Side-chain recognition at the surface of TonB

The surface covered by this 85-residue minibinder lay on the energy transducer TonB from Telluribacter. It comprised a helix bearing both charged and nonpolar side chains, the loop and short helix that followed, and a strand running into the end of the chain. All structures and binding outcomes described here were computed, and none was measured by experiment.

Target sequence: MKRQLMLLLALAGLWTMAGTPAAYAQSEEKIYTEVDKSPEFPGGVRAMYEYLARNIQYPTMAARNKVQGKVMTTFVVGEDGTIRDITVKSGVNKEVDQEAVRVIKRMPKWVPGELQGQRVAVQYNLPINFQVE

Starting binder sequence: SEKERKIAEELKEEAKKLFEEYKKKVPEAKDYQELFNKFRDDLIKLWEKALDKNPDIDSDFLAKVLFDLMMKKHSEFFEEVLKQQ

Computed backbone of the complex, before any changes:
């Protein structure tokens, strides 16, 4: 009798802390960094560089001031191929970093990564090189 | 590989010549972004021809080479545009 009541009170406490479905859903997702099949832009790496070539516009002020460098981005490719949680790990400046983020946000859905035959969320790193001269 | 580096250098030289043709059009251009987009499209065609002529080459390697060159030429192009002001 005492053990049953203590267990029910403990379970009630856990449920009140995790009361929103959205919070519970987020806490259950695992994001992988090593998988059997990496996520892939639709059509492969060649298609990804074509997308970037067609859609990136060097910010005019950055070009004028000869601002250059590699924007190290990271994002999550979800189980459904959607991109989220775009972060600049190492940037160049505000304008260049914002352009890198903009084009990643506008990407089509990716082919999701796979682990043991299951589609999984995967963290992906994408360097984008902005060059002058 | 040495073969791939040589093919990449040949592609770069062709791309530089193509860019100089487009750069000459900057003073008379009505839409600078459209002019650069035409250069980009022609550059992609050059890259596709290089892949067709060299079926054993790593196409991802050439795609990265092309992208890096295009980014460099994009910045040079708009530097030239600013000179018109």
């Amino acid at each position: 009798m005492k053990r049953q009541l203590m267990l029910l009170l403990a379970l009630a406490g856990l449920w009140t802390m995790a009361g929103t479905p959205a919070a519970y859903a987020q806490s259950e997702e695992k994001i992988y960094t090593e998988v059997d099949k990496s996520p892939e832009f639709p059509g492969g790496v060649r298609a990804m560089y074509e997308y970037l070539a067609r859609n990136i516009q060097y910010p005019t002020m950055a070009a004028r001031n000869k601002v250059q460098g590699k924007v190290m981005t990271t994002f999550v490719v979800g189980e459904d191929g959607t991109i989220r949680d775009i972060t600049v790990k190492s940037g160049v400046n505000k304008e260049v970093d914002q352009e890198a983020v903009r084009v990643i946000k506008r990407m089509p859905k990716w082919v999701p990564g796979e682990l043991q035959g299951q589609r999984v969320a995967v963290q992906y790193n994408l360097p984008i090189n902005f060059q002058v001269e | 590989s040495e073969k791939e580096r040589k093919i990449a250098e040949e592609l770069k030289e062709e791309a530089k010549k193509l860019f100089e043709e487009y750069k000459k059009k900057v003073p008379e251009a009505k839409d600078y972004q459209e002019l650069f987009n035409k250069f980009r499209d022609d550059l992609i065609k050059l890259w596709e021809k290089a892949l067709d002529k060299n079926p054993d080459i790593d196409s991802d390697f050439l795609a990265k080479v092309l992208f890096d060159l295009m980014m460099k030429k994009h910045s040079e192009f708009f530097e030239e545009v600013l000179k018109q002001q």

The binder met this surface with its second and third helices. In each round, a script made one or two replacements in the running best, which at first was the starting design.

Round 1. F78N replaced a phenylalanine in the binder's third helix that only grazed target Ala63. Predicted affinity increased greatly, and the variant became the running best. Asn78 lay against Ala63 and formed a hydrogen bond to the backbone of target Tyr58. An exposed loop backbone offers polar groups that a phenyl ring cannot satisfy, which probably explained the advantage of the small amide.

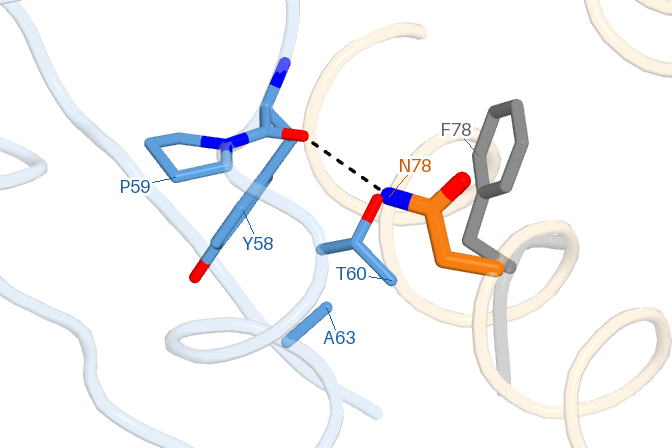
F78N is shown with target Tyr58, Pro59, Thr60 and Ala63, the old side chain in gray, the new one in orange and the target residues in blue. Dashes in these pictures mark polar contacts in a single prediction; the description keeps to bonds found in a majority of the models.

Round 2. M70I+M71I changed neighboring methionines in the third helix, the first resting on target Ala53 and the second on Ile56, Tyr58 and Phe130. The variant ranked far higher, and both replacements were kept. The isoleucines touched the same partners, so the gain may have come from filling these nonpolar sites with less flexible side chains, although neither replacement was tested alone. Elsewhere, binder Arg40 gained a hydrogen bond to the Ile56 backbone, Glu48 took over from Asp41 in a salt bridge with target Arg54, and Ser59 met target Arg46. Binder Leu51 and Ala63 lost contact with Arg46 and Tyr49, respectively.

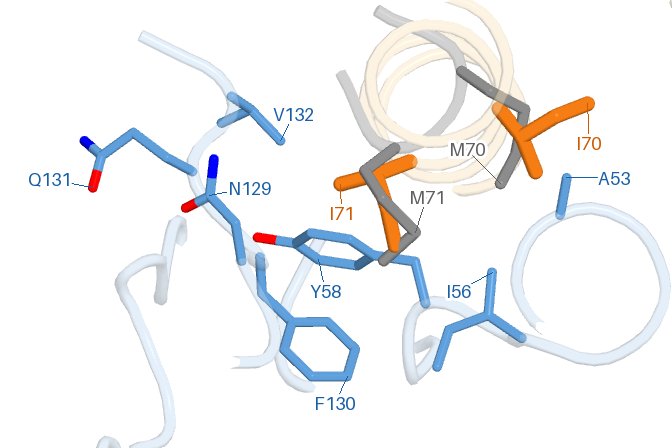
M70I+M71I is shown with target Ala53, Ile56, Tyr58 and Phe130 among the surrounding residues.

Round 3. Q33E+R40F altered the second helix. Binder Gln33 had brushed target Gln57, while Arg40 had lain against target Arg54 and hydrogen-bonded to the backbone of Ala53, Arg54 and Ile56. Predicted binding was sharply reduced, and the pair was discarded. The variant could not be placed reliably on the target. Losing the arginine's hydrogen bonds was a plausible cause, but the new charge at position 33 could also have contributed.

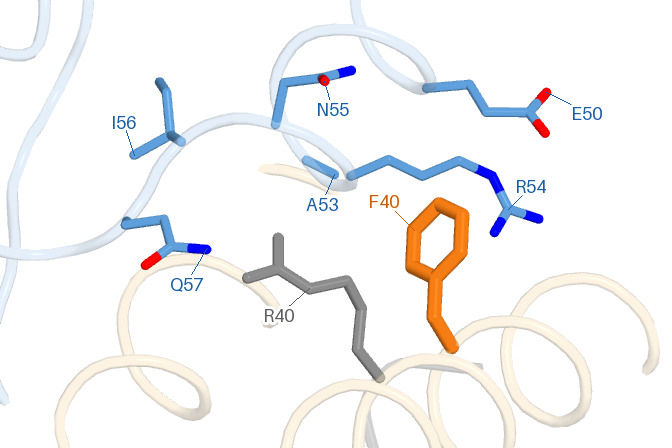
R40F is shown beside target Glu50 and the segment from Ala53 to Gln57.

Round 4. R40Q changed only the binder arginine that met the backbone at the end of the target helix. Predicted affinity was far lower, so Arg40 stayed. No dependable binding position emerged. Carbonyl groups at the C-terminal end of a helix tend to favor positively charged hydrogen-bond donors, and glutamine, though a donor, probably lacked the reach and charge to serve them.

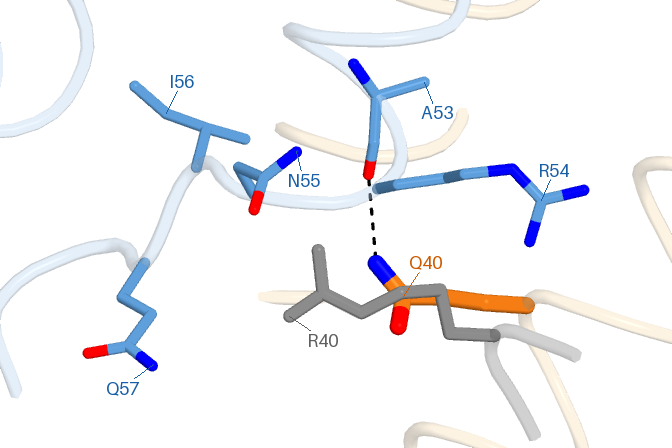
R40Q is shown with target Ala53, Arg54, Asn55, Ile56 and Gln57.

Round 5. R40K+K72E replaced the same backbone-binding arginine together with a third-helix lysine that rested on target Val132. The variant ranked far lower and was dropped. Lys40 still touched Arg54 and bonded to the backbone of Ala53 and Arg54, but not to Ile56, while Glu72 made only glancing contact with target Gln131 and Glu133. Lysine's compact ammonium group may have spanned the site less well than a guanidinium group, and Glu72 may have been repelled by Glu133. The two effects could not be separated.

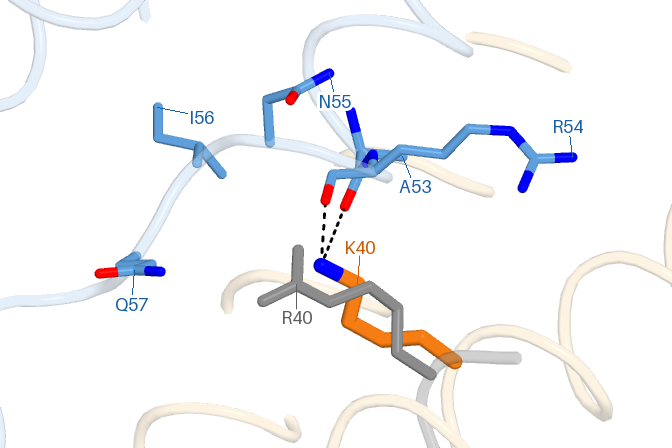
R40K is shown against the target segment from Ala53 to Gln57.

Round 6. K64M+F67L changed two third-helix residues that touched target Tyr49, with Phe67 also reaching Leu52, Ala53, Ile56 and Asn129. Predicted affinity decreased, and the running best stood. Met64 remained against Tyr49, and Leu67 kept Tyr49, Leu52 and Ala53 but fell short of Ile56 and Asn129. Among other shifts, binder Arg40 lost its bond to the Ala53 backbone. The smaller side chain at 67, the lost charge at 64 or these shifts could each have been responsible.

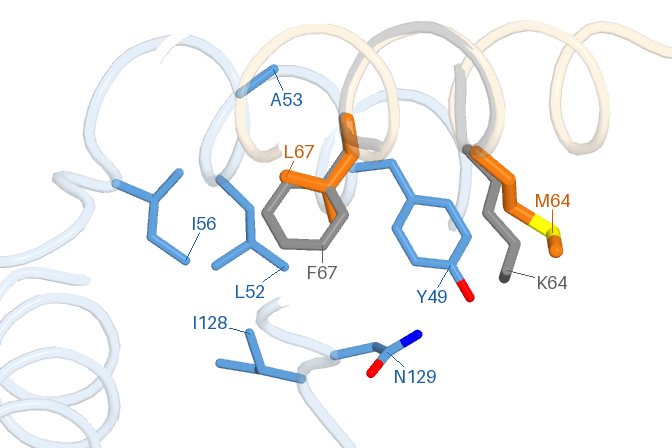
K64M+F67L is shown with target Tyr49, Leu52, Ala53, Ile56, Ile128 and Asn129.

Round 7. R40V put a short, branched side chain in place of the binder arginine bonded to the target's Ala53, Arg54 and Ile56 backbone. Predicted binding was greatly reduced, and the replacement was rejected. Val40 made no lasting contact with the target. Binder Asp41 displaced Glu48 as the salt-bridge partner of Arg54, and Ser59 and Leu66 lost their target contacts. Valine could neither reach the backbone nor bond to it, which apparently unsettled other parts of the interface too.

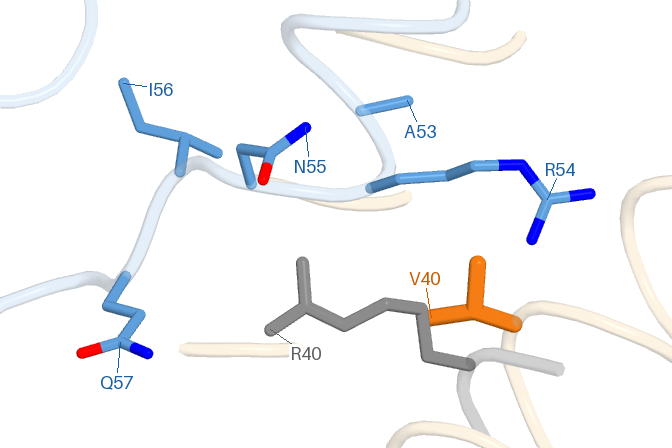
R40V is shown with target Ala53, Arg54, Asn55, Ile56 and Gln57.

Round 8. R40W introduced a large aromatic side chain where the binder arginine had rested on target Arg54 and bonded to the nearby backbone. The variant ranked far below the running best and was set aside. Its placement on the target was uncertain. Tryptophan offers bulk and a ring NH, but these seemed a poor substitute for a long, charged group able to donate hydrogen bonds in several directions.

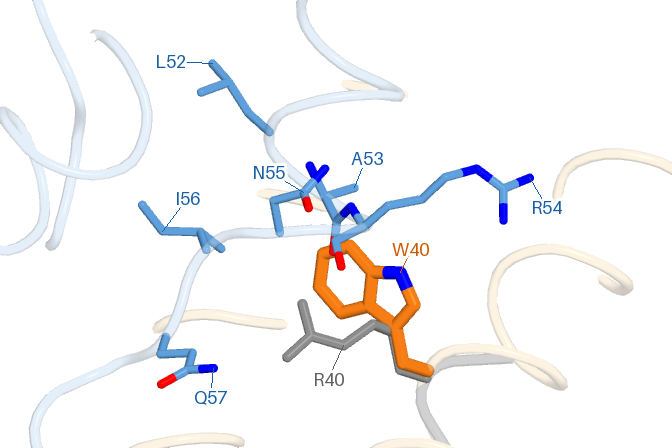
R40W, with the variant overlaid on the earlier design's pose, is shown beside target Leu52 through Gln57.

Round 9. A63D+I71V changed binder Ala63, which touched target Arg46, and Ile71, which sat against Ile56, Tyr58 and Phe130. Predicted affinity fell steeply, and neither replacement was retained. The model gave no trustworthy arrangement of the complex. Despite the nearby arginine, aspartate may have been too large or polar for a close-fitting site, or valine may have left the nonpolar patch underfilled.

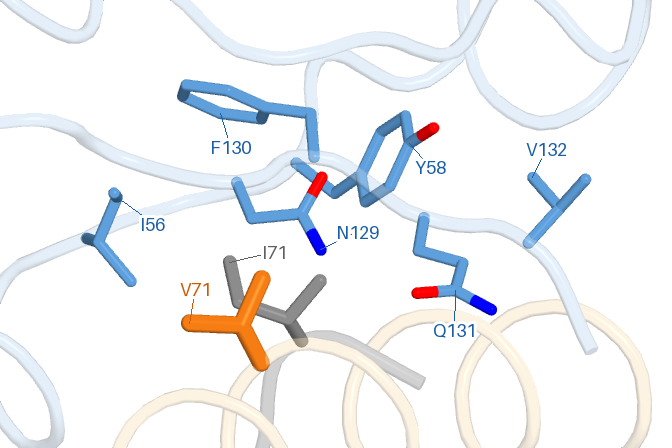
I71V is shown with target Ile56, Tyr58 and Asn129 through Val132.

Round 10. S59F enlarged a serine in the binder's third helix that lay against target Arg46. Predicted affinity was much lower, and the serine remained. The variant found no well-defined position on the target. An aromatic ring can stack on arginine, but here there may have been too little room for one.

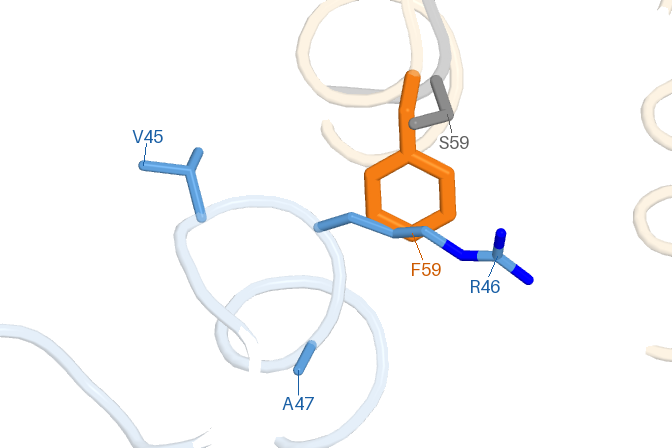
S59F, superimposed on the earlier design's pose, is shown with target Val45, Arg46 and Ala47.

Round 11. D60M+H74F replaced two polar residues of the third helix. Asp60 had touched target Val45 and hydrogen-bonded to the Arg46 backbone, while His74 had lain against Gln57 and Tyr58 and bonded to the Tyr58 backbone. Predicted binding was severely reduced, and the pair was not kept. No reliable complex was obtained. Both new side chains were poorly equipped to maintain the backbone bonds, a likely cost that could not be apportioned between them.

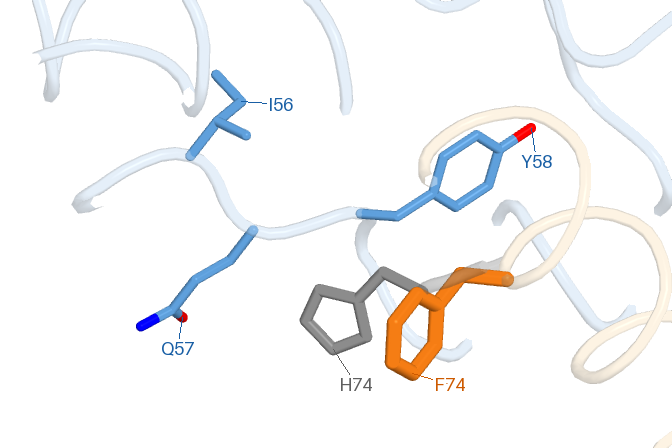
H74F, placed on the earlier design's pose, is shown with target Ile56, Gln57 and Tyr58.

Round 12. H74E changed only the binder histidine that touched target Gln57 and bonded to the Tyr58 backbone. The variant ranked much lower, leaving the running best in place. Its binding position was again unresolved. If histidine was donating to a backbone carbonyl, a charged glutamate could not have taken over that role and would have faced another electron-rich oxygen.

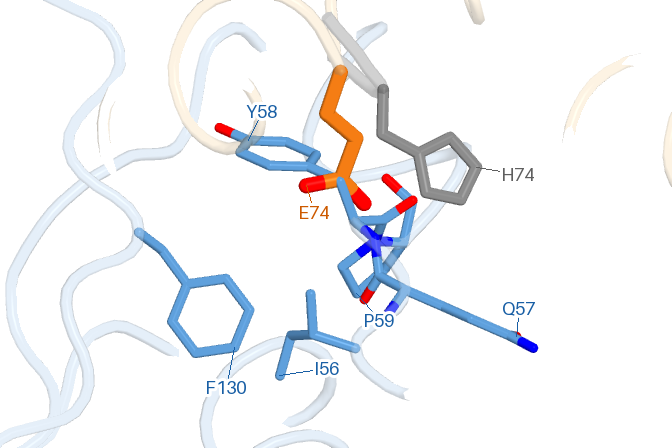
H74E, overlaid on the earlier design's pose, is shown with target Ile56 through Pro59 and Phe130.

Round 13. W47Y+D60S replaced a second-helix tryptophan resting on target Glu50 and the third-helix aspartate that met Val45 and the Arg46 backbone. Predicted binding was improved, and the variant became the running best. Tyr47 stayed against Glu50 and added a hydrogen bond to it, while Ser60 preserved the aspartate's contacts. Binder Glu48 also no longer sat close to the like charge of Glu50. The new bond and the eased repulsion offered likely reasons, though neither replacement could be credited alone.

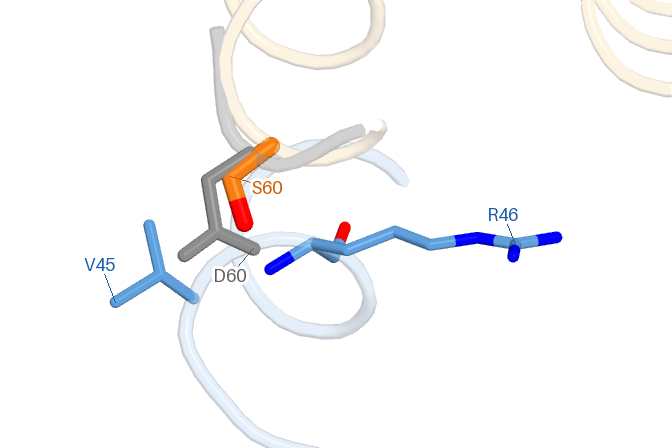
D60S is shown with target Val45 and Arg46.

Round 14. F67H+K72I changed the binder phenylalanine lying on target Tyr49, Leu52, Ala53 and Ile56, and the lysine touching Val132. Predicted affinity decreased markedly, and both replacements were discarded. His67 retained only Tyr49 and Leu52, Ile72 lay against target Glu133, and binder Gln33 lost a hydrogen bond to Gln57. A polar ring on a nonpolar patch and a nonpolar group beside a carboxylate were both plausible liabilities.

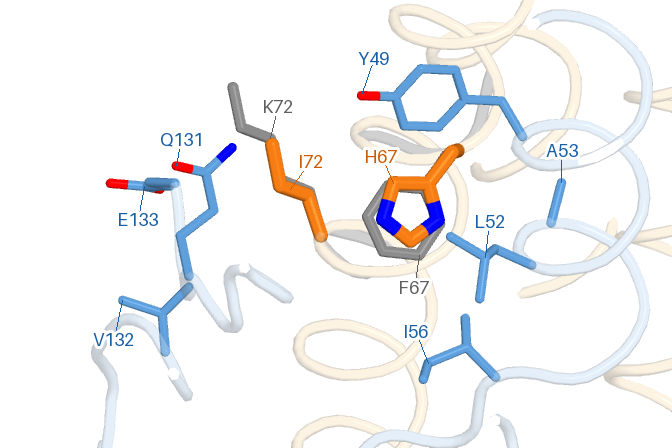
F67H+K72I is shown with target Tyr49, Leu52, Ala53, Ile56 and Gln131 through Glu133.

Round 15. H74N put an amide in place of the binder histidine that touched target Gln57 and Tyr58 and bonded to the latter's backbone. Predicted binding was essentially unchanged, so the running best kept His74. Asn74 preserved the backbone bond and the contact with Tyr58, although it no longer touched Gln57, and binder Gln33 lost its bond to that residue. Set beside the glutamate and phenylalanine variants, this suggested that a neutral hydrogen-bond donor mattered more than a ring.

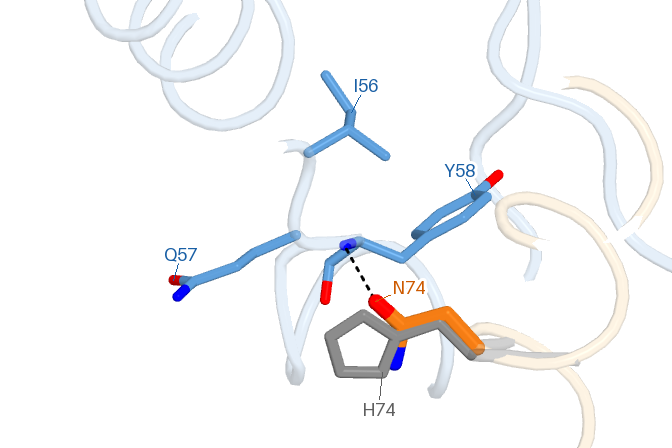
H74N is shown with target Ile56, Gln57 and Tyr58.

Round 16. F67L+E79R replaced the binder phenylalanine on target Tyr49, Leu52, Ala53 and Ile56, along with a third-helix glutamate that only skimmed target Ala63. Predicted affinity was higher, and both replacements were kept. Leu67 gave up Ile56, whereas Arg79 hydrogen-bonded to the backbone of target Ala63 and Val132 and lay against Ala63 and Lys66. Binder Lys72 moved from Val132 to Gln131 and Glu133. Because F67L had also appeared in the lower-ranked pair of round 6, the arginine's new bonds were the more likely source of the gain, but no variant isolated them.

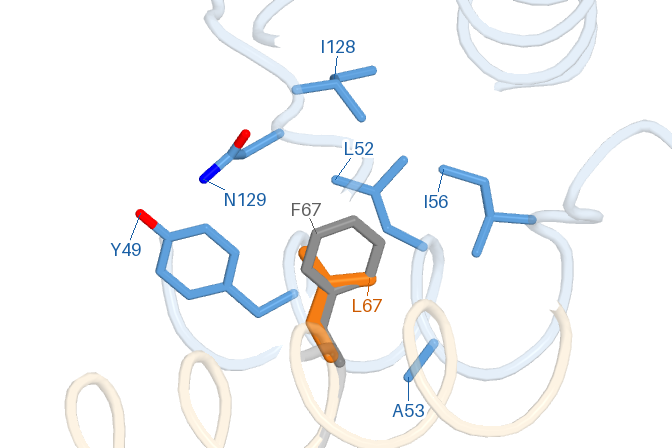
F67L is shown with target Tyr49, Leu52, Ala53, Ile56, Ile128 and Asn129.

The best design overall was that of round 16, which carried W47Y+D60S+F67L+M70I+M71I+N78 in place of Phe78, together with E79R. It ranked far higher than the starting design, and its interface was predicted with confidence.

Final binder sequence: SEKERKIAEELKEEAKKLFEEYKKKVPEAKDYQELFNKFRDDLIKLYEKALDKNPDIDSSFLAKVLLDLIIKKHSEFNREVLKQQ

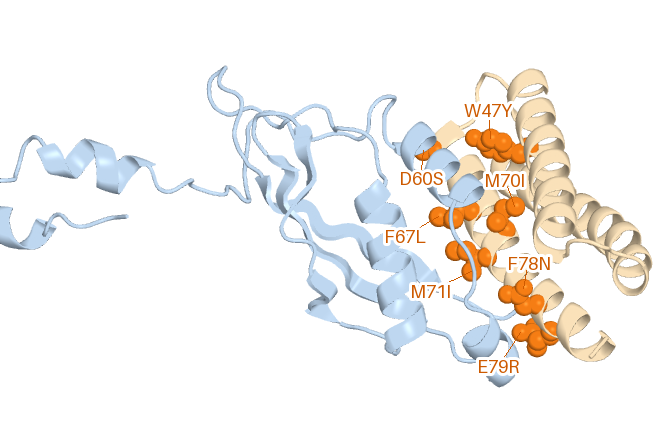
The whole final complex is shown with the target in pale blue, the binder in pale orange and the side chains that differ from the start as orange spheres.

On this target, the predictions favored a nonpolar center bordered by hydrogen bonds to exposed backbone. Binder Arg40, at the backbone of target Ala53, Arg54 and Ile56, had the clearest requirement, since every variant lacking it ranked far lower. The Tyr58 backbone was well served by histidine or asparagine at binder position 74 and by asparagine at 78. In the center, the favored designs placed leucine or phenylalanine at 67 and isoleucines at 70 and 71 against target Tyr49, Leu52, Ala53, Ile56, Tyr58 and Phe130. Support from paired replacements extended to Tyr47 facing target Glu50, Ser60 at the Arg46 backbone, and Arg79 at the backbone of Ala63 and Val132.

The predictions argued against replacing Arg40, placing a bulky ring at 59 or putting a carboxylate at 74. With less certainty, because the changes came in pairs, they also disfavored nonpolar side chains at 60 and 74, aspartate at 63, histidine at 67, a smaller side chain at 71 and the loss of lysine at 72.